# Designing an antibody against a death effector domain of caspase-8

The target is a death effector domain (DED) of human caspase-8, a protease that initiates apoptosis. The site is a helical surface that mixes hydrophobic side chains with polar and charged ones.

Target sequence: AYRVMLYQISEEVSRSELRSFKFLLQEEISKCKLDDDMNLLDIFIEMEKRVILGEGKLDILKRVCAQINKSLLKIIND

Starting antibody Fv: VH: QVQLVQSGAEVKKPGSSVKVSCKASGYTFTSYYMNWVRQAPGQGLEYLGIINPKTGMANYNEKFKGRVTITADKSTSTAYMELSSLRSEDTAVYYCARSYSASILFPDPFDVWGQGTMVTVSS VL: DVVMTQSPLSLPVTLGQPASISCRSSQSIFDEDLGNSLYWFQQRPGQSPRRLIYQASNRDSGVPDRFSGSGSGTDFTLKISRVEAEDVGVYYCMQGFVIGATFGQGTKLEIK

In silico complex, binder last:
Amino acid sequence: AYRVMLYQISEEVSRSELRSFKFLLQEEISKCKLDDDMNLLDIFIEMEKRVILGEGKLDILKRVCAQINKSLLKIIND
Amino acid sequence: QVQLVQSGAEVKKPGSSVKVSCKASGYTFTSYYMNWVRQAPGQGLEYLGIINPKTGMANYNEKFKGRVTITADKSTSTAYMELSSLRSEDTAVYYCARSYSASILFPDPFDVWGQGTMVTVSS
Amino acid sequence: DVVMTQSPLSLPVTLGQPASISCRSSQSIFDEDLGNSLYWFQQRPGQSPRRLIYQASNRDSGVPDRFSGSGSGTDFTLKISRVEAEDVGVYYCMQGFVIGATFGQGTKLEIK
């Protein structure tokens, strides 16, 4: 369920929204890791490494999604 | 005292570019994002984009995609907004405004504004 | 995109009387963790905007208590309990967070 949720979010995020994800996460993930080639699944891996994302730790992900596109929150809350 | 001081008024021809500066003082420049907003004569406020001066990352209003470039110089505590391919409808007062948002948990947008820079685009 | 609609656009008010400005968003701007990302600004003639209210209902430091904000979801109100001469200007609501900002059209408050 957790991995499926992350995959579903990655499928719904546009290129413009991905740029916004990277901007919002720059205080949590170093700039060189948030380059143009990184896709959202790669970003989720980096968030998990830093223990800012996980099963039971969704607060940062929720806030980023709420800022970018509130419909992404439906995926999380299900 | 916190202050944002912008460069002086500019008169430009269509097709040219303008670069407006915003010098910050009285606070830690890299602890705040810097935003740019414009106001055409007699009109409301329109958001252009944002920069994190700490990292140099910027994000733009899609309406201005490709025409707006926002930069920051940490050594002079100055942010810049450059608008290219100017048109008459770009005539406006351009404002910088800061936002405390080093964390997405406690946003505090547009708490301090610059005095504005009039940019006039005419033949 | 979220559209912010203000009413009225022109608001003549007698000194000492209350004033009320409405702001409506095209979709809910409520966030479970942050509440309502709704802000009010005042722009006096010839000046840059000044923030009055953050998060729909909280007054900024130095803002007189005659100003109050209320509302949630899609419907928001700025009230001035007793208008003073210094309150002349244009008032804007704004939806925003960390990135992006959408402003209402503005409400011009004048003393009649």

All structures and binding effects described here are computed, and none has been measured. H: and L: mark the antibody's heavy and light chains, and residues without a prefix belong to the target. Numbering runs sequentially along each chain rather than following an antibody scheme. Each mutant is built from and compared with the parent, the best design so far.

## H:Ala58→Thr, H:Ser99→Asn, H:Ala102→Ser, H:Pro109→Leu

What do somewhat larger side chains do in CDR-H2 and CDR-H3?

Result: Predicted affinity is about the same, so the parent stays. Before and after, these positions at most graze the target. Glu27 gains a hydrogen bond from H:Tyr33 but loses one from H:Asn52 and its salt bridge with H:Lys54.

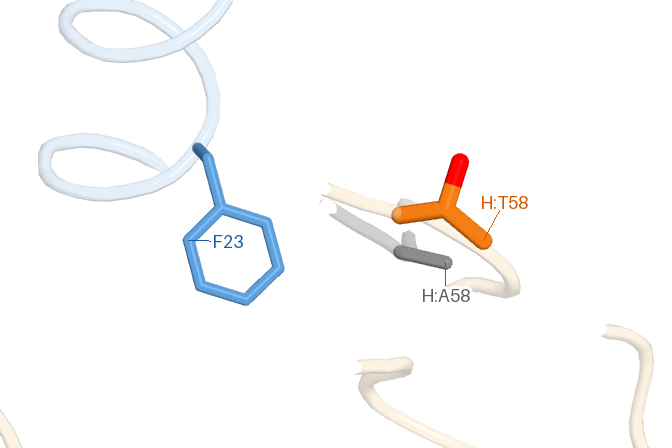
H:Ala58→Thr beside Phe23, with the old side chain gray, the new one orange and the target blue. Only one of the repeated predictions is pictured each time, with dashes for its possible hydrogen bonds; only those that persist from model to model count as bonds in the text.

## H:Ala102→Ser, L:Ile29→Leu, L:Phe30→Tyr, L:Ala101→Pro

How do mostly conservative changes across CDR-H3, CDR-L1 and CDR-L3 fare?

Result: Computed binding holds level, and the parent remains. L:Tyr30 adds a backbone hydrogen bond with Lys70, while L:Leu34 stops resting against Arg63, which may offset it.

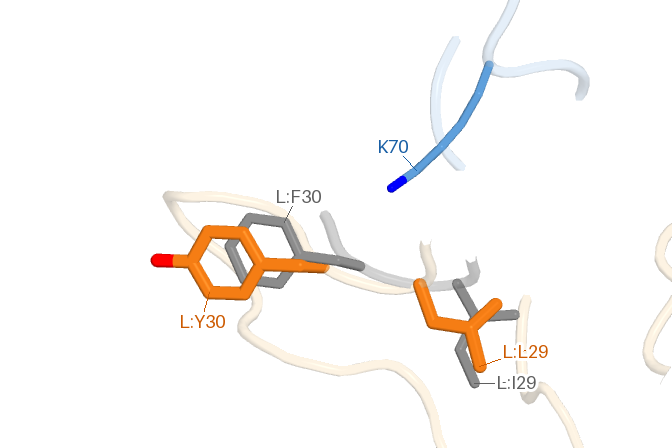
L:Ile29→Leu and L:Phe30→Tyr near Lys70.

## H:Leu105→Phe, L:Phe97→Leu, L:Ile99→Val, L:Ala101→Pro

What follows from reshaping hydrophobic residues in both CDR3 loops?

Result: The predicted effect is neutral, and nothing is kept. H:Phe105 reaches Ile60 as well as Arg63, but the shorter L:Val99 gives up Ser20 and Phe23, and L:Leu97 only brushes Gln67.

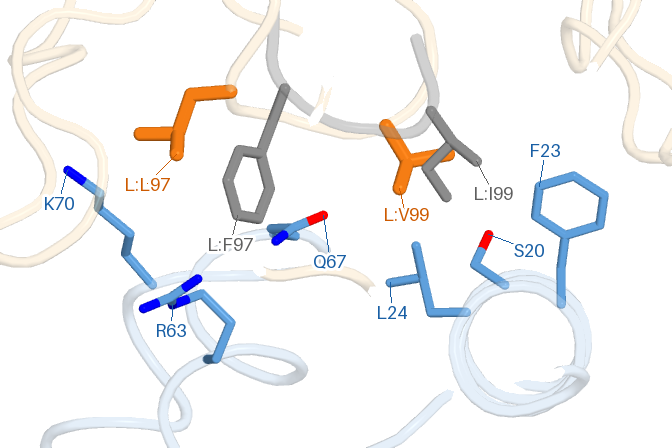
L:Ile99→Val and L:Phe97→Leu with Ser20, Phe23, Leu24 and Gln67.

## H:Met57→Leu, H:Ala58→Leu, H:Asn59→Thr, L:Phe97→Arg

What if three CDR-H2 neighbors change and CDR-L3 takes on a charge?

Result: Predicted affinity is far lower, and the mutant is dropped. In the parent, H:Met57 and H:Asn59 lie against Phe23, and L:Phe97 against Gln67. Disturbing both patches may be the cause, but the mutant cannot be placed reliably on the target.

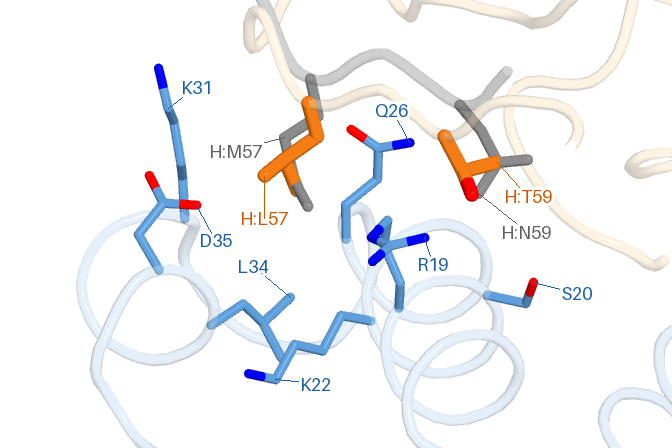
H:Met57→Leu and H:Asn59→Thr with Ser20, Lys22, Gln26 and Lys31.

## H:Ala58→Thr, H:Ser103→Gly, H:Pro109→Leu, L:Phe97→Leu

How does a CDR-H3 glycine combine with three changes seen earlier?

Result: The modelled interaction gets stronger, and this mutant becomes the parent. The changed residues offer little explanation, since the heavy-chain ones hardly meet the target and L:Leu97 touches Gln67 less than phenylalanine does. Elsewhere, L:Asp33 gains a salt bridge with Arg63 and L:Ser28 a backbone hydrogen bond with Lys70, so the loops may settle differently.

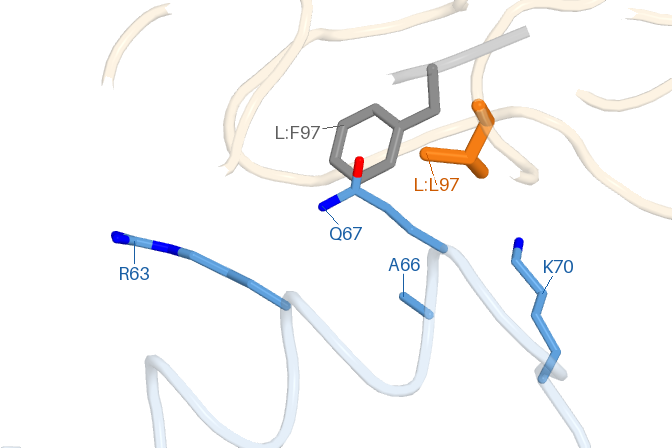
L:Phe97→Leu near Arg63, Ala66, Gln67 and Lys70.

## H:Tyr33→Arg, H:Gly103→Arg, H:Ile104→Lys, L:Ser28→Thr

What does positive charge in CDR-H1 and CDR-H3 do, alongside a CDR-L1 threonine?

Result: Computed binding goes down sharply, and the parent stands. No dependable model of the complex emerges. The parent's H:Tyr33 covers Phe23, and H:Ile104 meets Ile60 and Arg63. Cations probably suit neither these hydrophobic surfaces nor the nearby arginine.

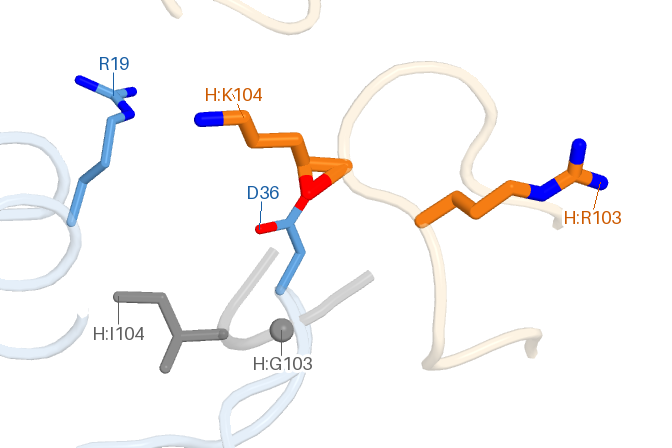
H:Ile104→Lys and H:Gly103→Arg with Arg19 and Asp36, the parent overlaid on the new pose.

## H:Gly103→Ile, H:Phe106→Trp, L:Phe30→Leu, L:Asp33→Glu

How does a bulkier CDR-H3 fare with an altered CDR-L1?

Result: The predicted effect is negative, so the changes are discarded. L:Glu33 preserves the Arg63 salt bridge, but H:Trp106 loses phenylalanine's contact with Leu24, and H:Ile104 leaves Ile60 and Arg63. The added bulk may displace the loop.

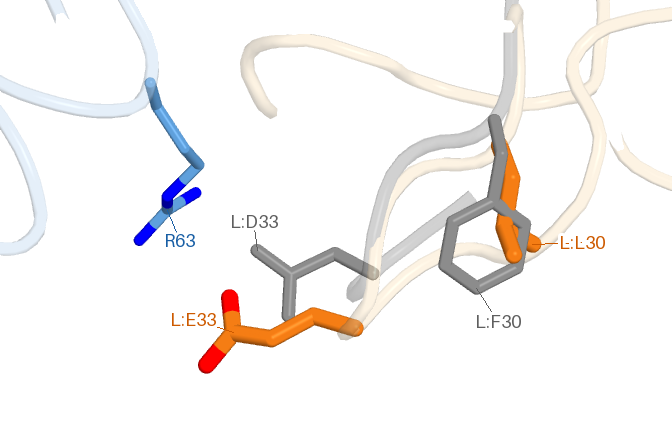
L:Asp33→Glu and L:Phe30→Leu with Arg63.

## H:Thr58→Ala, H:Ser99→Asn, L:Phe30→Tyr, L:Leu97→Phe

What happens when two reversions accompany changes in CDR-H3 and CDR-L1?

Result: This set is expected to reduce affinity and is not kept. L:Phe97 again lies against Gln67, and L:Tyr30 bonds with Lys70. However, the links from H:Lys54 to Glu27, H:Asn59 to Ser20 and H:Ile104 to Ile60 disappear, perhaps outweighing those gains.

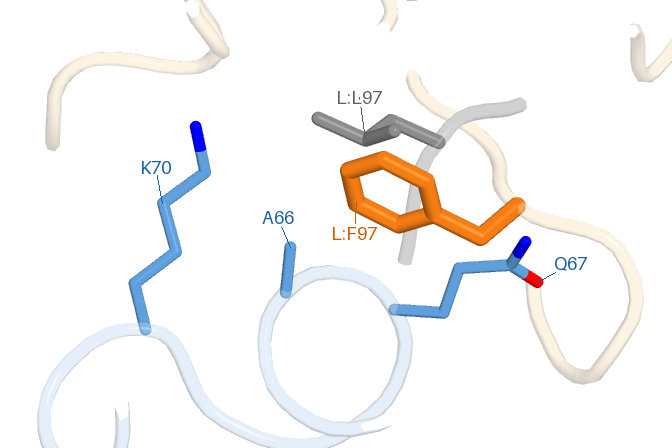
L:Leu97→Phe beside Ala66, Gln67 and Lys70.

## H:Ile104→Leu, H:Leu105→Gly, L:Phe30→Tyr, L:Val98→Ile

What comes of trimming the CDR-H3 tip while enlarging two light-chain residues?

Result: The modelled interaction is essentially unchanged, and the parent stays. H:Leu104 adds contacts with Glu28 and Val64, L:Tyr30 bonds with Lys70, and L:Ile98 settles on Gln67. In exchange, H:Gly105 lets go of Arg63, and Glu27 loses its bonds to CDR-H2.

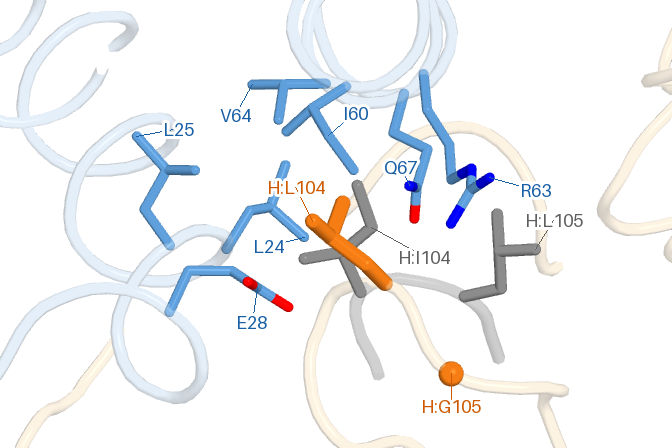
H:Ile104→Leu and H:Leu105→Gly among Glu28, Ile60, Arg63 and Val64.

## H:Asn52→Ser, H:Phe106→Ser, L:Ser28→Trp, L:Leu97→Phe

How do serines in the heavy-chain loops pair with aromatics in the light-chain loops?

Result: Predicted affinity stays about level, leaving the parent in place. H:Ser52 keeps the hydrogen bond to Gln26 but not to Glu27, and H:Ser106 loses Leu24. L:Phe97 covers Ala66 and Gln67, possibly compensating, while L:Trp28 retains the backbone bond with Lys70.

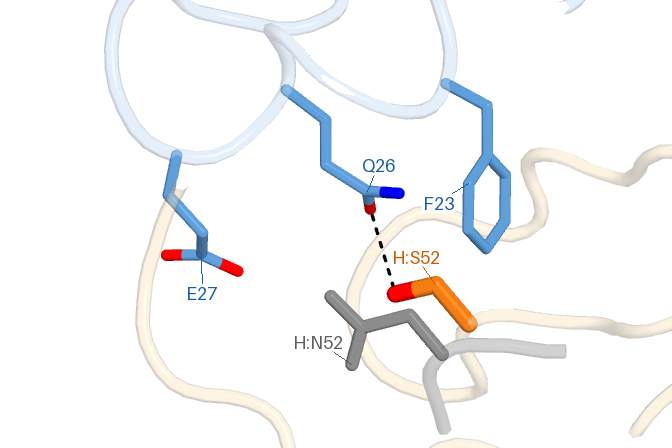
H:Asn52→Ser near Phe23, Gln26 and Glu27.

## H:Tyr33→Met, H:Met57→Tyr, H:Asn59→His, L:Val98→Met

What if CDR-H2 receives rings, and CDR-H1 and CDR-L3 receive methionines?

Result: The modelled interaction gets weaker, so the parent remains. The new side chains maintain or extend the old contacts, which leaves the decline largely unexplained. Losses elsewhere may matter, including H:Thr55's backbone bond with Lys31 and H:Leu105's contact with Arg63.

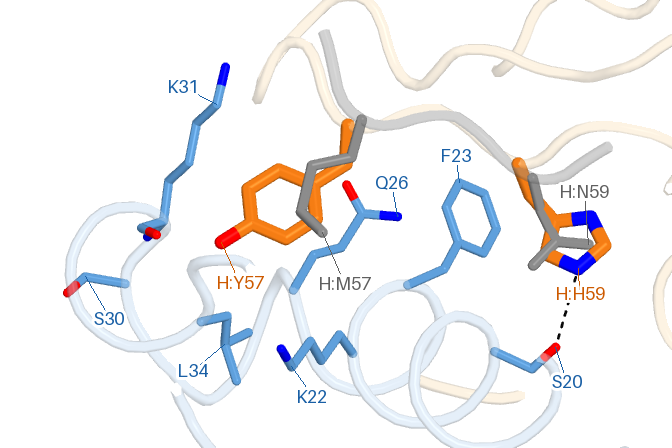
H:Met57→Tyr and H:Asn59→His with Ser20, Phe23, Gln26 and Lys31.

## L:Phe30→Tyr, L:Val98→Ile

What do these CDR-L1 and CDR-L3 changes do without heavy-chain partners?

Result: Computed binding goes up, and both enter the parent. Where phenylalanine only skims Lys70, L:Tyr30 makes a backbone hydrogen bond, presumably through its hydroxyl. The extra carbon of L:Ile98 turns glancing contact with Gln67 and Ile68 into close packing. Either change, or both, could be responsible.

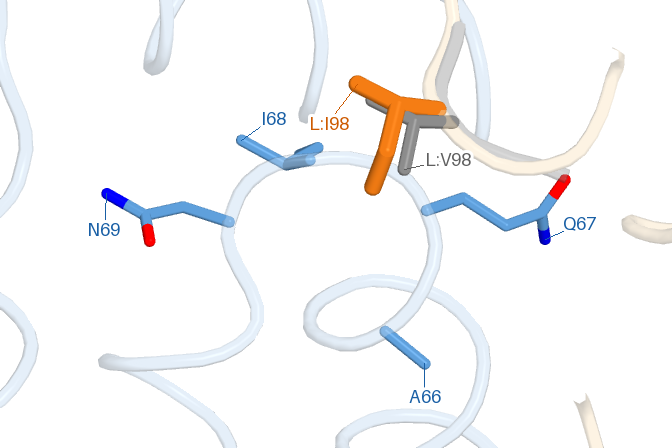
L:Val98→Ile beside Ala66, Gln67, Ile68 and Asn69.

## H:Ser99→Asn, H:Tyr100→Asn, L:Ile29→Leu, L:Leu97→Pro

How do two CDR-H3 asparagines, a CDR-L1 leucine and a CDR-L3 proline fare together?

Result: The predicted effect is strongly negative, and none is retained. Neither heavy-chain position contacts the target steadily, and L:Pro97 actually sits more snugly on Gln67. Yet CDR-H2 loses hydrogen bonds to Ser20 and Gln26, suggesting an indirect effect through loop shape.

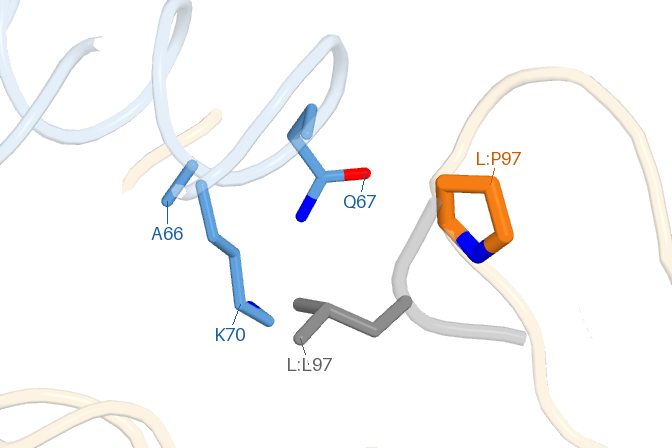
L:Leu97→Pro near Ala66, Gln67 and Lys70.

## H:Tyr33→Val, H:Asn52→Met, H:Met57→Asp, L:Ile98→Trp

What follows from switching size or polarity in CDR-H1, CDR-H2 and CDR-L3?

Result: Predicted affinity is much lower, and the mutant is set aside. Its binding geometry is uncertain. The changes remove the parent's hydrogen bonds from H:Tyr33 and H:Asn52 to Gln26 and put a charge where methionine covers Phe23. Tryptophan may also crowd Gln67.

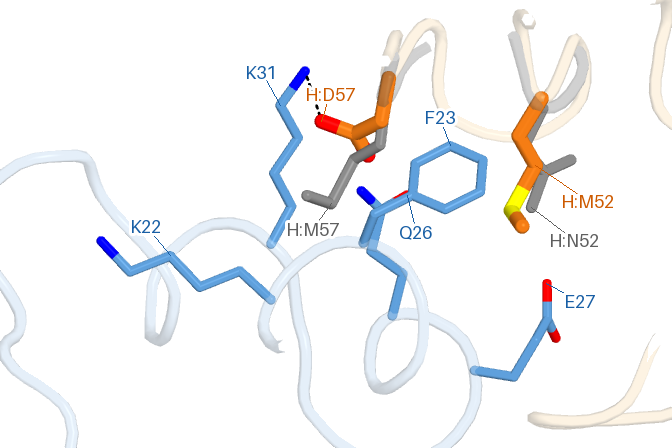
H:Met57→Asp and H:Asn52→Met with Phe23, Gln26, Glu27 and Lys31.

## H:Gly103→Ser, H:Leu105→Gly, H:Phe106→Lys, L:Ile29→Leu

How does a less hydrophobic CDR-H3 behave, with a conservative CDR-L1 change?

Result: Computed binding goes down, and the parent is retained. H:Ser103 gains a hydrogen bond to Glu28, but H:Gly105 scarcely reaches Arg63, and H:Ile104 loses its backbone bond with Gln67. The loop tip may be less well seated.

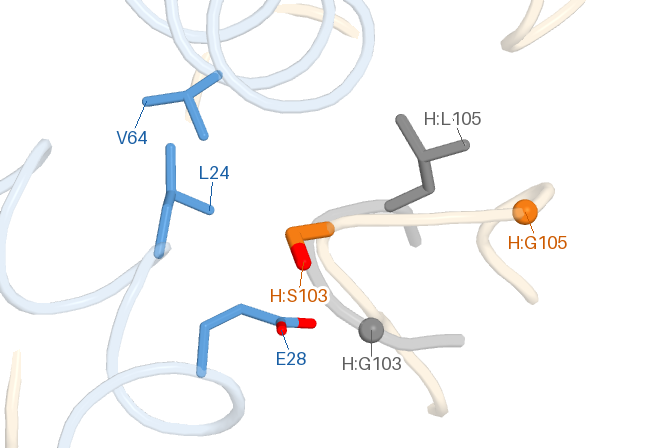
H:Gly103→Ser and H:Leu105→Gly with Leu24, Glu28 and Val64, the parent overlaid on the new pose.

## H:Ile104→Leu, H:Leu105→Gly, H:Phe106→Lys, L:Asp60→Ser

What if the same glycine and lysine come with a neighboring leucine and a CDR-L2 serine?

Result: Little change in affinity is expected, so the parent stays. H:Leu104 lies against Glu28, Ile60 and Arg63, and H:Gly103 gains a backbone bond with Gln67. These may make up for the missing H:Leu105 side chain. L:Ser60, like the aspartate, is off the interface.

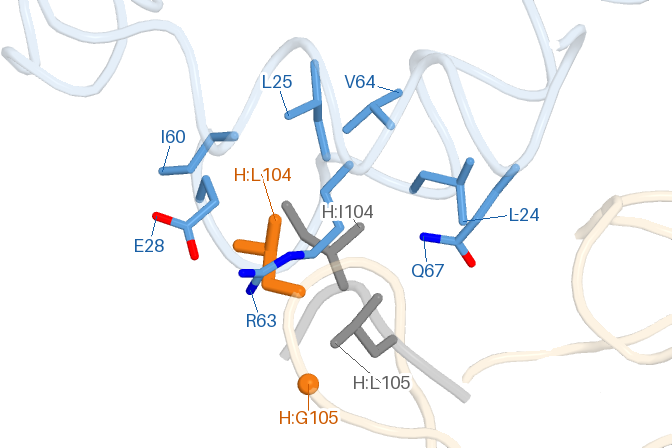
H:Ile104→Leu and H:Leu105→Gly with Glu28, Ile60, Arg63 and Gln67.

## H:Gly103→Ser, L:Leu97→Pro

What does restricting the backbone in both CDR3 loops do?

Result: The modelled interaction gets far weaker, and the pair is dropped. H:Ser103 makes no lasting contact, and L:Pro97 again presses on Gln67 while CDR-H2 contacts slip. Both mutants with this proline fall steeply, making it the likelier cause, although it is never tested alone.

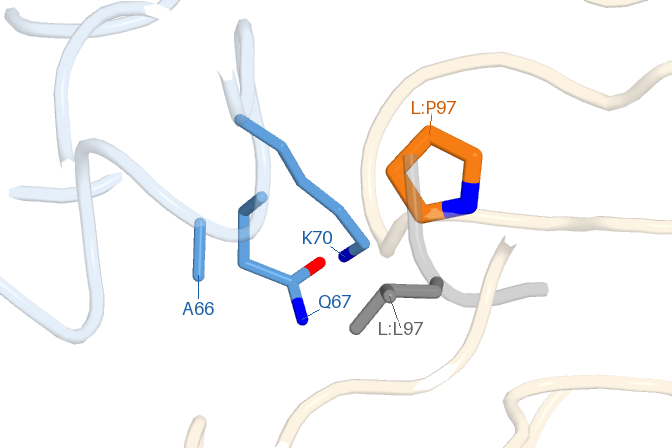
L:Leu97→Pro with Ala66, Gln67 and Lys70.

## H:Ala102→Ser, L:Ile29→Leu, L:Asp31→His, L:Ala101→Pro

How does a CDR-L1 histidine combine with three previously tried changes?

Result: Predicted affinity is much higher, and this mutant becomes the parent. Direct contacts explain little: L:His31 brushes Arg63 as well as Ala66, and the other three make no stable contact. H:Gly103 gains a backbone bond with Arg63 and H:Ile104 reaches Leu24, suggesting a better-seated CDR-H3. Only the histidine is new, but the others were tried on a different parent, so it cannot take sole credit.

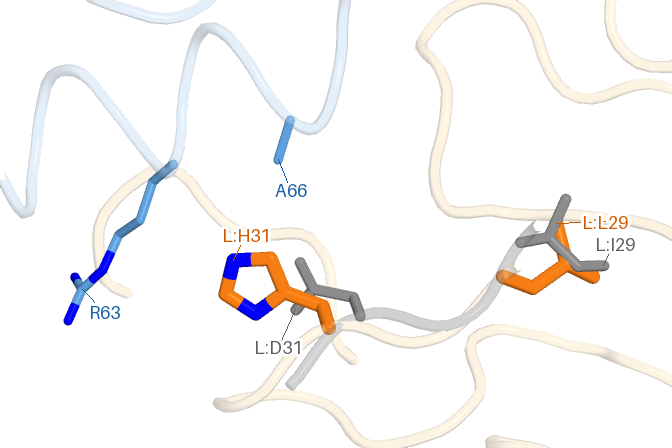
L:Asp31→His and L:Ile29→Leu near Arg63 and Ala66.

## The final design

The last mutant is the best overall, with far higher predicted affinity than the start. It carries H:Ala58→Thr, H:Ala102→Ser, H:Ser103→Gly, H:Pro109→Leu, L:Ile29→Leu, L:Phe30→Tyr, L:Asp31→His, L:Phe97→Leu, L:Val98→Ile and L:Ala101→Pro, and its interface is modelled with confidence.

Final sequence: VH: QVQLVQSGAEVKKPGSSVKVSCKASGYTFTSYYMNWVRQAPGQGLEYLGIINPKTGMTNYNEKFKGRVTITADKSTSTAYMELSSLRSEDTAVYYCARSYSSGILFPDLFDVWGQGTMVTVSS VL: DVVMTQSPLSLPVTLGQPASISCRSSQSLYHEDLGNSLYWFQQRPGQSPRRLIYQASNRDSGVPDRFSGSGSGTDFTLKISRVEAEDVGVYYCMQGLIIGPTFGQGTKLEIK

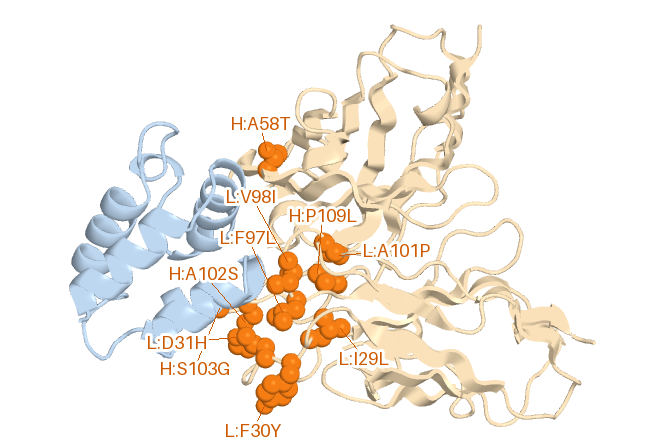
The final complex, with the target pale blue, the binder pale orange and side chains that differ from the start as orange spheres.

## What this target wants from a binder

The predictions favor aromatic and aliphatic cover for Phe23, supplied by H:Tyr33, H:Ile50, H:Met57 and L:Ile99. Small polar residues border this patch: H:Asn52 and H:Thr55 bond to Gln26, and H:Asn59 to Ser20. An aliphatic residue at H:104, isoleucine or leucine, suits the surface around Ile60.

Acidic H:Glu62 and L:Asp33 pair with Arg19 and Arg63, while backbone hydrogen bonds engage Gln67 and Lys70. Near those last two residues, the models favor L:Tyr30 together with L:Ile98. Loop positions with little direct contact also deserve attention, since predicted gains can come from changing them.

The predictions argue against proline at L:97, against positive charges at H:103 and H:104, and against replacing H:Tyr33 or H:Met57, especially with charged residues. Each of these warnings is inferred from mutants carrying several changes at once.